# Heavy/light Fv against the Tardiphaga DUF6894 protein: variant notes

D19 was the most distinctive residue of this site: an acid in an exposed loop of the target, approached by both antibody chains at once. The target was the DUF6894 domain-containing protein from unclassified Tardiphaga, and the binder was an antibody Fv. All the structures here were modelled, and every verdict on binding came from the predicted quality of the interface, with no experiment behind it.

Target sequence: MPLFYFHLVAARATVLDEDGIRLADREKALAYARDLMDELARSVKTTGSVIVVENDDDGEMFEVPPLGPSH

Starting Fv, heavy chain then light chain: VH: QVHLVQSGAEVKKPGASVKVSCKASGYISTTSKLHWVRQAPGQRLEWMGWIRPFVGQTRYSQKFQDRVTITRDTSASTAYMELSSLRSEDTAVYYCALLLGRFIPDDSIIWGQGTMVTVSS VL: DIVMTQSPDSLAVSLGERATINCKSSQNLYSLFFEKSYLAWYQQKPGQPPKLLFYWASTRASGVPDRFSGSGSGTDFTLTISSLQAEDVAVYYCHQYRRSVWTFGGGTKVEIK

The two are predicted to dock like this:
Amino acid sequence: MPLFYFHLVAARATVLDEDGIRLADREKALAYARDLMDELARSVKTTGSVIVVENDDDGEMFEVPPLGPSH
Amino acid sequence: QVHLVQSGAEVKKPGASVKVSCKASGYISTTSKLHWVRQAPGQRLEWMGWIRPFVGQTRYSQKFQDRVTITRDTSASTAYMELSSLRSEDTAVYYCALLLGRFIPDDSIIWGQGTMVTVSS
Amino acid sequence: DIVMTQSPDSLAVSLGERATINCKSSQNLYSLFFEKSYLAWYQQKPGQPPKLLFYWASTRASGVPDRFSGSGSGTDFTLTISSLQAEDVAVYYCHQYRRSVWTFGGGTKVEIK
């Protein structure tokens, strides 16, 4: 199973995920990241904050919520 | 509201194994970690390891990694800690403790009632 | 590992007087992201599990009397009992949860003088 890291990123602050979590695929990583975002929204303002998901196996990185056009 | 209930007290001989259970009643988020912590008489709390109940991933203390195994049964909402090759110095109260998610507003830590394990020669 | 050091090891205080317990961490527990320190305080009485008093260093857990206060940030933290009551006789522990490997202070036993 791929190892995914879930980092919290804001303009001037980052919380690195020290442990990571093995998840089957990108779809599972997205679901986990959305659960983290829901948790974050209940504790702090999420404006300008994202979760950066890093797949350690292939180096792929993506943000949650995603930035990009609705296409 | 989450509530943790542990199995009852145990008396063991040196060299045996013990398996302590921790049953959760209530919702446990996919981001939660369940920790195991012990306390020998008159000693500080000592961390043993954790499990992510959602996926079964574990991390162990370097001190205990050769003797401890943490598992879970998702259908029973129960985690287990097994300690092997018991010695008299393993006499302690064993606690499970749940960190409710990573970022939740009340960021609470919930403790089980403790399980006394006595190892006597 | 992050080492947690409590002082004093024991403390004898007259009823109604102030008790002060210190906790020092070997590493900074402050999160710039959350603007809080990953520090909890517990009260423990014989035969009982630890009872959470504070998390985020100074956030009061439910049901904790007003005479208790938690303060400090970063590496230096204080638990204060402004007017000691008989039911406050216990051992008090600090706990860092900044890392997934948890560490605890050695405890401070509070007794009535």

Residues are numbered sequentially along each chain, not by an antibody scheme.

In the starting model, heavy K33 and R59 formed salt bridges with target D19, heavy W50 lay against it, and light S100 hydrogen-bonded to it. Heavy R52 and Q57 reached the backbone of target G20 next door. CDR-H3 ran along a target helix bearing Y32, L36, E39 and L40, with heavy F103 buried among its leucines. Light F33 and F34 covered a greasy patch that included target L8, A10, A13 and V15.

## Heavy I104V

Applied to the starting Fv, the first incumbent, I104V was predicted to be binding-neutral. The residue sits in CDR-H3, where I104 had rested against target E39. The shorter V104 kept no lasting contact with the target. The old contact was probably worth little, since an aliphatic side chain gains only modestly from an acid. The incumbent stayed.

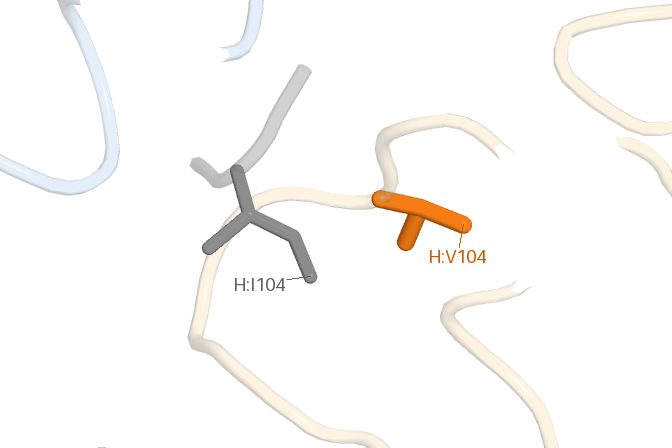
Heavy I104V with the old side chain in gray and the new one in orange, the old binder laid onto the new pose; no target residue is close enough to be drawn. Here and below, any dashes link polar atoms that lie close in one sampled model; the text counts only contacts that most of the models share.

## Light L32R

Entry for the L32R variant, in CDR-L1: predicted to be an equivalent binder. L32 had made a small hydrophobic contact with target A13. R32 gave that up and hydrogen-bonded to the backbone of target R12, but it also brought its positive charge near that arginine's own. The gain and the repulsion may have roughly cancelled. The swap was not carried forward.

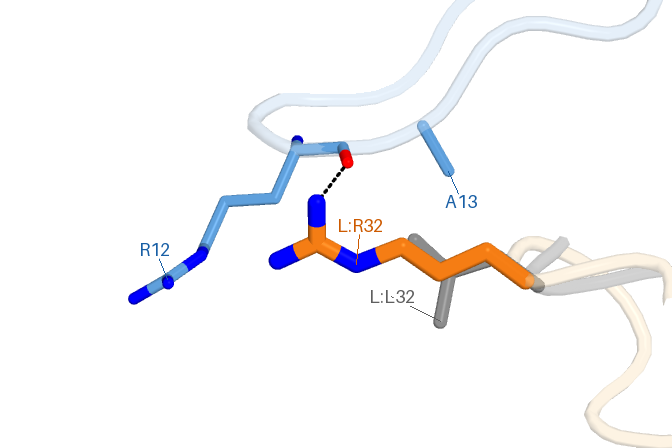
Light L32R, old in gray and new in orange, beside target R12 and A13 in blue.

## Heavy R102Q with light K36E

For R102Q in CDR-H3 together with K36E in CDR-L1, the predicted direction of binding was upward. R102 had hydrogen-bonded to the backbone of target F6. Q102 instead hydrogen-bonded to target Y32, while keeping its contact with L36 and its backbone hydrogen bond to E39. On the light chain, K36 had touched nothing lastingly, and E36 came only lightly against target K45. An acid near a lysine is a reasonable match, as is a neutral amide beside a tyrosine, but the swaps were made together and neither can be credited alone. This pair became the new incumbent.

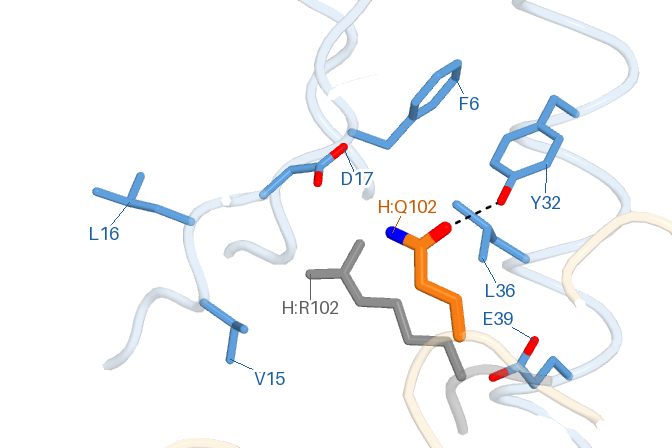
Heavy R102Q, old in gray and new in orange, with target F6, V15, L16, D17, Y32, L36 and E39 in blue.

## Heavy V55T

Following V55T in CDR-H2, the modelled complex showed unchanged binding. V55 had sat against target I21, and T55 did the same. The two side chains are nearly the same size, so trading a methyl for a hydroxyl probably altered little at this contact. The incumbent, still with V55, was kept.

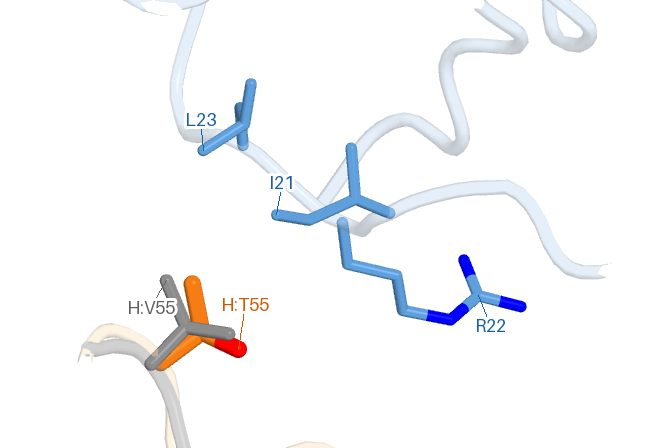
Heavy V55T, old in gray and new in orange, near target I21, R22 and L23 in blue.

## Heavy Q102M

Q102M, in CDR-H3, was predicted to destabilize the complex. Q102 had hydrogen-bonded to target Y32. M102 could not, though it still touched L36, kept the backbone hydrogen bond to E39 and added a contact with target D17. Heavy R52 lost its own hydrogen bond to Y32 as well. The likely reason is polarity: methionine offers nothing to a tyrosine hydroxyl and gains little from an aspartate. Q102 stayed in the incumbent.

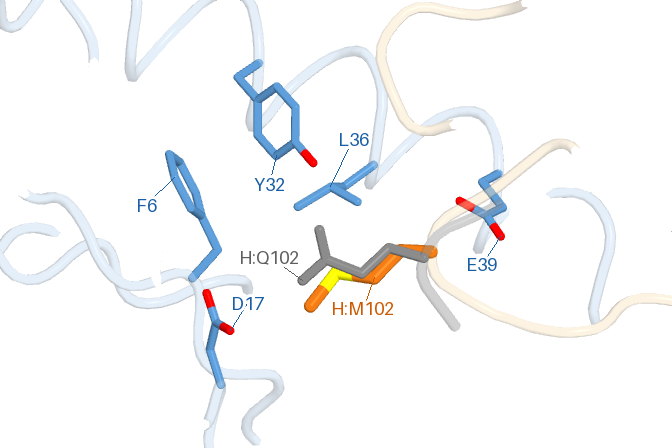
Heavy Q102M, old in gray and new in orange, with target F6, D17, Y32, L36 and E39 in blue.

## Heavy G101H with light S100K

It would seem that G101H in CDR-H3, paired with S100K in CDR-L3, left predicted affinity for the target lower. H101 gained contacts, settling against target E39 and hydrogen-bonding to R42, where G101 had only grazed E39. S100 had made a backbone hydrogen bond to target E18 and a side-chain one to D19. K100 lost both and merely lay against E18. The lost hydrogen bonds are a plausible cause, but this pair alone cannot separate the two swaps. Neither was carried forward.

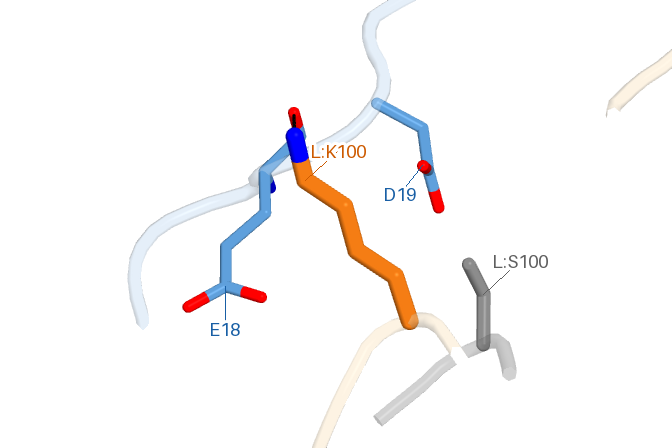
Light S100K, old in gray and new in orange, beside target E18 and D19 in blue.

## Light E35G

Applied to the incumbent, E35G in CDR-L1 was predicted to be neutral for binding. Neither E35 nor G35 held any lasting contact with the target, which fits the flat result. Glycine can loosen a loop, but no cost of that kind appeared here. The incumbent kept E35.

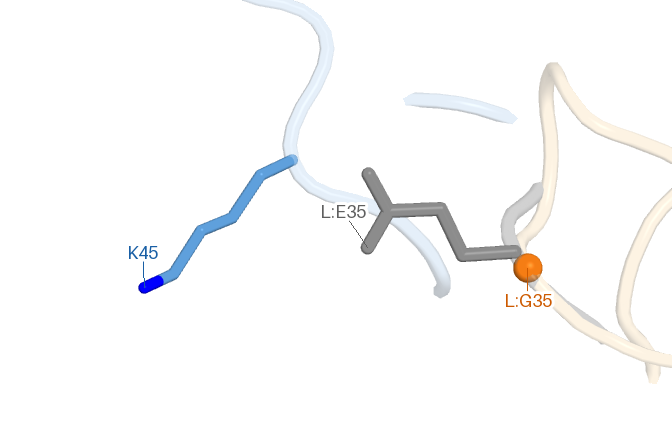
Light E35G, old in gray and new in orange, with target K45 in blue.

## Heavy Q57I

Entry for the Q57I variant, in CDR-H2: predicted to be an impaired binder. The side chain of Q57 had hydrogen-bonded to the backbone of target G20. I57 lay against target I21 instead. Around it, heavy K33 lost its salt bridge with D19 and heavy R52 its hydrogen bond to the G20 backbone. A purely hydrophobic side chain could not replace the amide's hydrogen bond, and the extra contact with I21 apparently did not make up for it. The incumbent kept Q57.

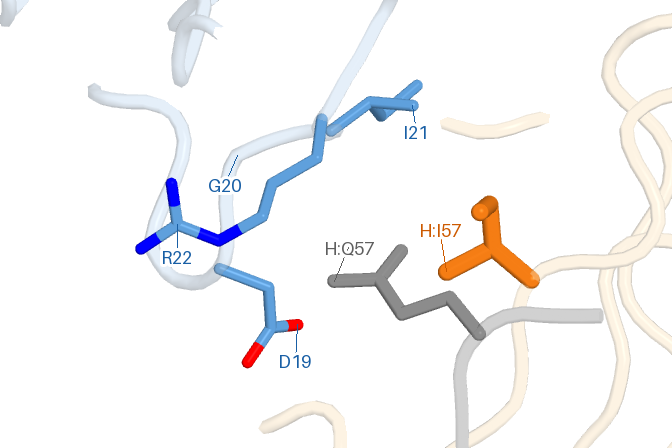
Heavy Q57I, old in gray and new in orange, near target D19, G20, I21 and R22 in blue.

## Light S31I

For S31I in CDR-L1, the predicted direction of binding was none. S31 had brushed target V15 at the edge of the interface, and I31 did no more than that. Added greasy bulk probably helps only where it is buried against the target, and here it was not. The incumbent was unchanged.

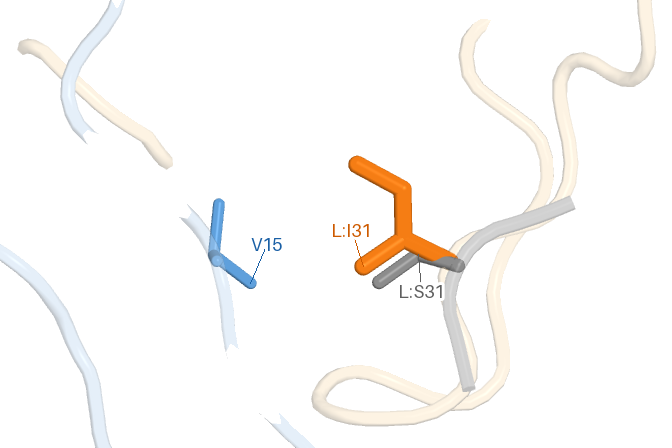
Light S31I, old in gray and new in orange, beside target V15 in blue.

## Heavy G101K

Following G101K in CDR-H3, the complex was predicted to bind as before. G101 had only grazed target E39, whereas K101 rested against it. No salt bridge formed, however, and heavy T31 lost its contact with target D35. Opposite charges nearby seem to have been worth little without a firm pairing. The swap was dropped, but it showed that position 101 could take a long side chain without predicted harm.

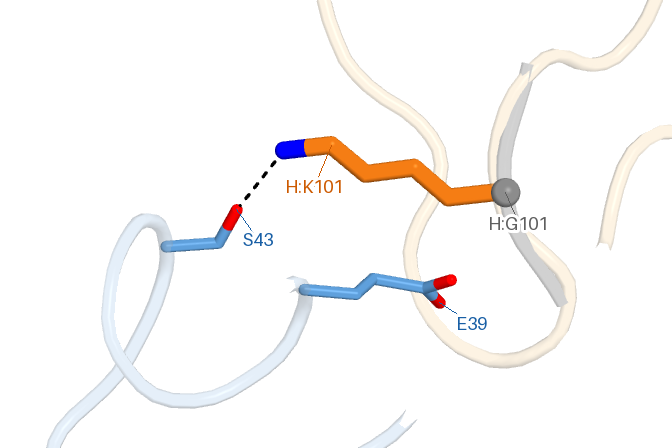
Heavy G101K, old in gray and new in orange, with target E39 and S43 in blue.

## Light E35Q

E35Q, at the CDR-L1 position already tried as glycine, was predicted to leave the complex unchanged. Q35 removed the negative charge while keeping the length, and like E35 it made no lasting contact with the target. The charge at this position therefore seemed to matter little. The incumbent kept E35.

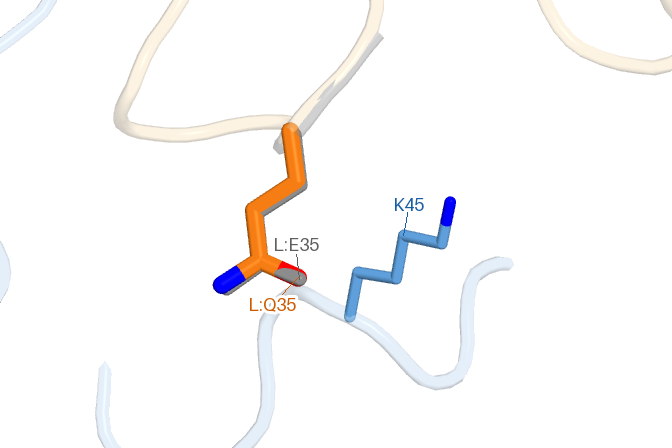
Light E35Q, old in gray and new in orange, with target K45 in blue.

## Light E35D with light S100R

It would seem that E35D in CDR-L1 and S100R in CDR-L3 together lowered predicted affinity for the target. D35 only skimmed target K45. R100 formed a salt bridge with target D19, but the backbone hydrogen bond that S100 had made to E18 was gone. Heavy K33 lost its own salt bridge with D19, and heavy R52 its hydrogen bond to Y32. The new arginine may simply have competed for an acid that was already well served. The swaps were not separated, and the incumbent stayed.

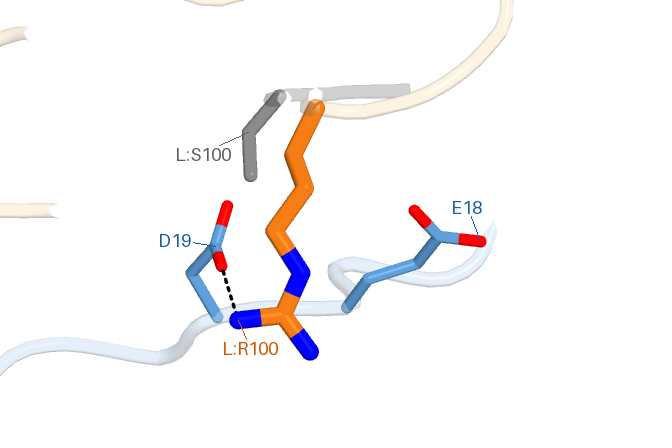
Light S100R, old in gray and new in orange, beside target E18 and D19 in blue.

## Heavy I104L

Applied to the incumbent, I104L in CDR-H3 was predicted to favor binding. I104 had made a backbone hydrogen bond to target E39 and lain against L40 and S43. L104 kept all of that and added side-chain contact with E39. Nearby, heavy D106 gained a salt bridge with target R42. Leucine's different branching may have let it cover slightly more of the helix. L104 was carried forward in the new incumbent.

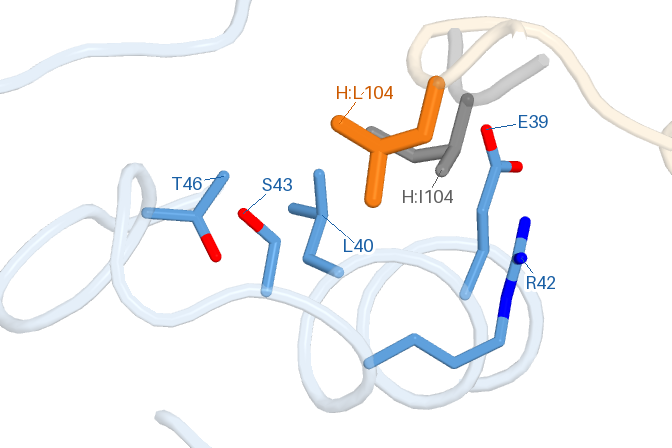
Heavy I104L, old in gray and new in orange, with target E39, L40, R42, S43 and T46 in blue.

## Heavy D106G

Entry for the D106G variant, in CDR-H3: predicted to be an improved binder. On paper it lost contacts. The salt bridge from D106 to target R42 disappeared, G106 touched nothing lastingly, and L104 kept only its contact with E39. In return, light F34 regained target L40 and V44. That hydrophobic contact may have helped, but the contacts do not fully explain the gain. G106 joined the incumbent.

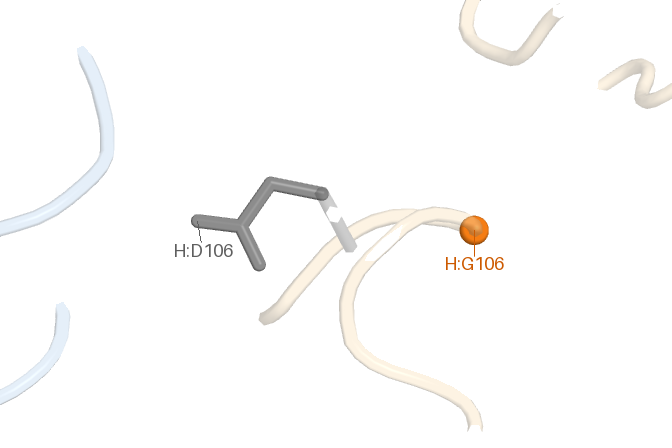
Heavy D106G, old in gray and new in orange, the old binder laid onto the new pose; no target residue is close enough to be drawn.

## Light Y38F

For Y38F in CDR-L1, the predicted direction of binding was downward. Y38 had only skimmed target V15, and F38 made no lasting contact. Light F33 lost its contact with target V9, and heavy T31 its contact with D35. The swap removes just one hydroxyl, and no hydrogen bond from it to the target had been seen, so the contacts leave the drop largely unexplained. Y38 was kept.

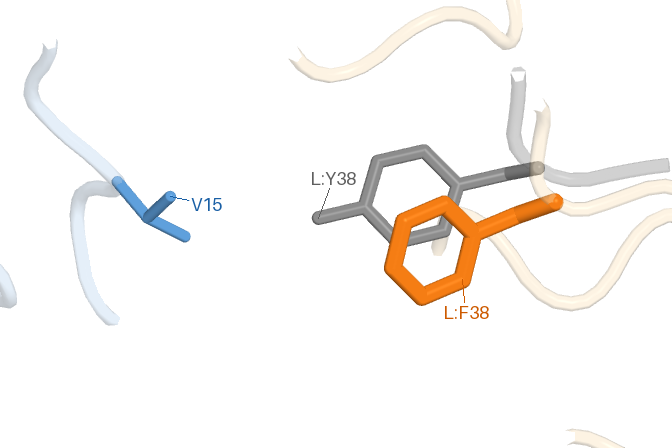
Light Y38F, old in gray and new in orange, beside target V15 in blue.

## Heavy T31E

Following T31E in CDR-H1, the complex showed severely impaired predicted binding. T31 had nestled against target Y32, D35 and L36 and hydrogen-bonded to E39. E31 still touched Y32 and L36, but its negative charge now sat close to both D35 and E39, and the hydrogen bond was lost. Repulsion between acids is the likely cause. A new salt bridge between light E36 and target K45 did not rescue the variant. The incumbent kept T31.

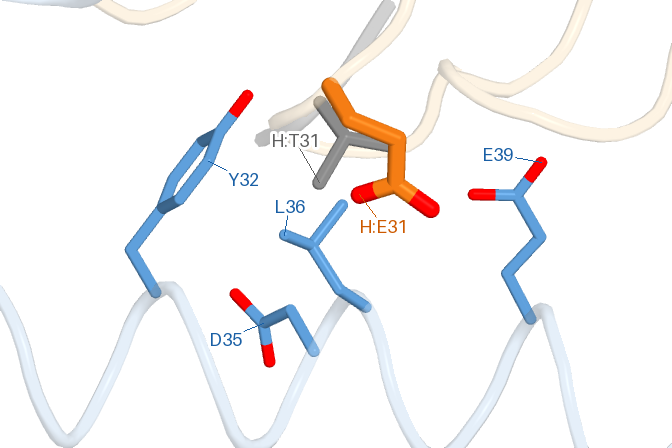
Heavy T31E, old in gray and new in orange, with target Y32, D35, L36 and E39 in blue.

## Heavy L104V with heavy G106D

L104V and G106D, both in CDR-H3, were together predicted to destabilize the complex. L104 had rested against target E39. V104 made a backbone hydrogen bond to E39 and touched S43, which D106 also contacted. D106 did not recover a salt bridge with R42. The smaller valine may have covered the helix less well, but the added contacts do not account for the drop, and the pair leaves the blame shared. Neither swap was kept.

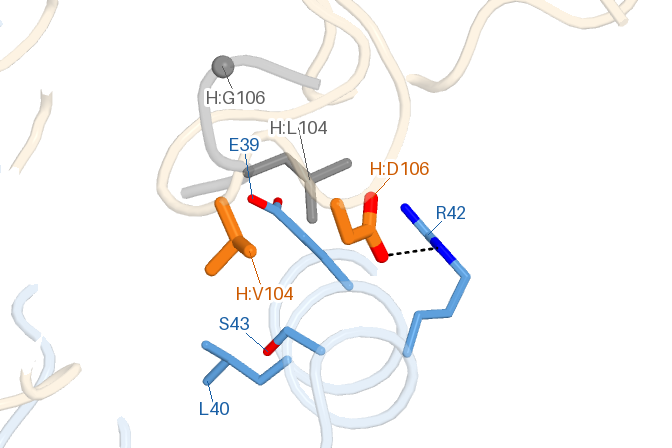
Heavy L104V and G106D, old in gray and new in orange, with target E39, L40, R42 and S43 in blue.

## The overall best

The best design was the incumbent carrying heavy R102Q, I104L and D106G with light K36E. It was predicted to be a far better binder than the starting Fv, with a confidently modelled interface.

Best Fv, heavy chain then light chain: VH: QVHLVQSGAEVKKPGASVKVSCKASGYISTTSKLHWVRQAPGQRLEWMGWIRPFVGQTRYSQKFQDRVTITRDTSASTAYMELSSLRSEDTAVYYCALLLGQFLPGDSIIWGQGTMVTVSS VL: DIVMTQSPDSLAVSLGERATINCKSSQNLYSLFFEESYLAWYQQKPGQPPKLLFYWASTRASGVPDRFSGSGSGTDFTLTISSLQAEDVAVYYCHQYRRSVWTFGGGTKVEIK

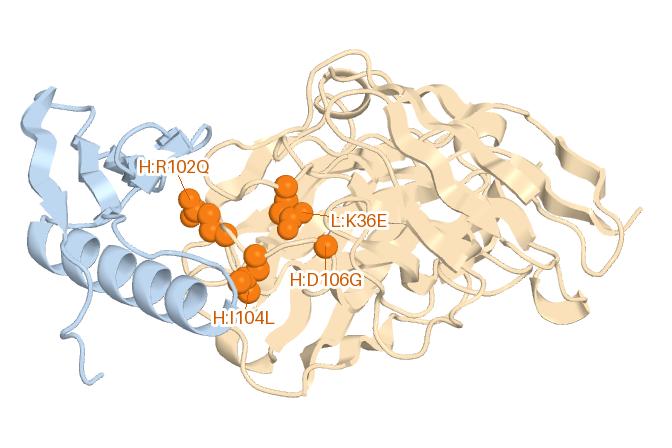
The whole final complex, target in pale blue and binder in pale orange, with the side chains that differ from the start shown as orange spheres.

## What this target wants from a binder

Around target D19 and G20, the predictions favored polar and basic side chains. Heavy K33 and R59 paired with D19, and R52 and Q57 reached the backbone of G20. Only Q57 was tested, and isoleucine there was disfavored. Light S100 looked best left as a small serine: lysine and arginine both came with losses, though each arrived alongside another swap.

Along the target helix, heavy T31 needed to stay small and uncharged, because an acid there met D35 and E39. At heavy 102 the predictions favored glutamine over methionine. Its advantage over arginine is less certain, since light K36E came with it. At heavy 104 leucine was favored over isoleucine, while valine brought no gain. Glycine was favored over aspartate at heavy 106, for reasons the contacts only partly show.

Heavy F103 and light F33 and F34 filled the hydrophobic patch in the models. They were never varied, so their importance is inferred from contacts alone. Light Y38 was worth keeping despite its slight contact.

Heavy V55 and G101 and light S31, L32 and E35 tolerated the single swaps tried, so they offered little leverage. The predictions favor avoiding acids facing D35 and E39, greasy replacements for side chains that hydrogen-bond, and extra positive charge at D19 that might displace the pairings already there.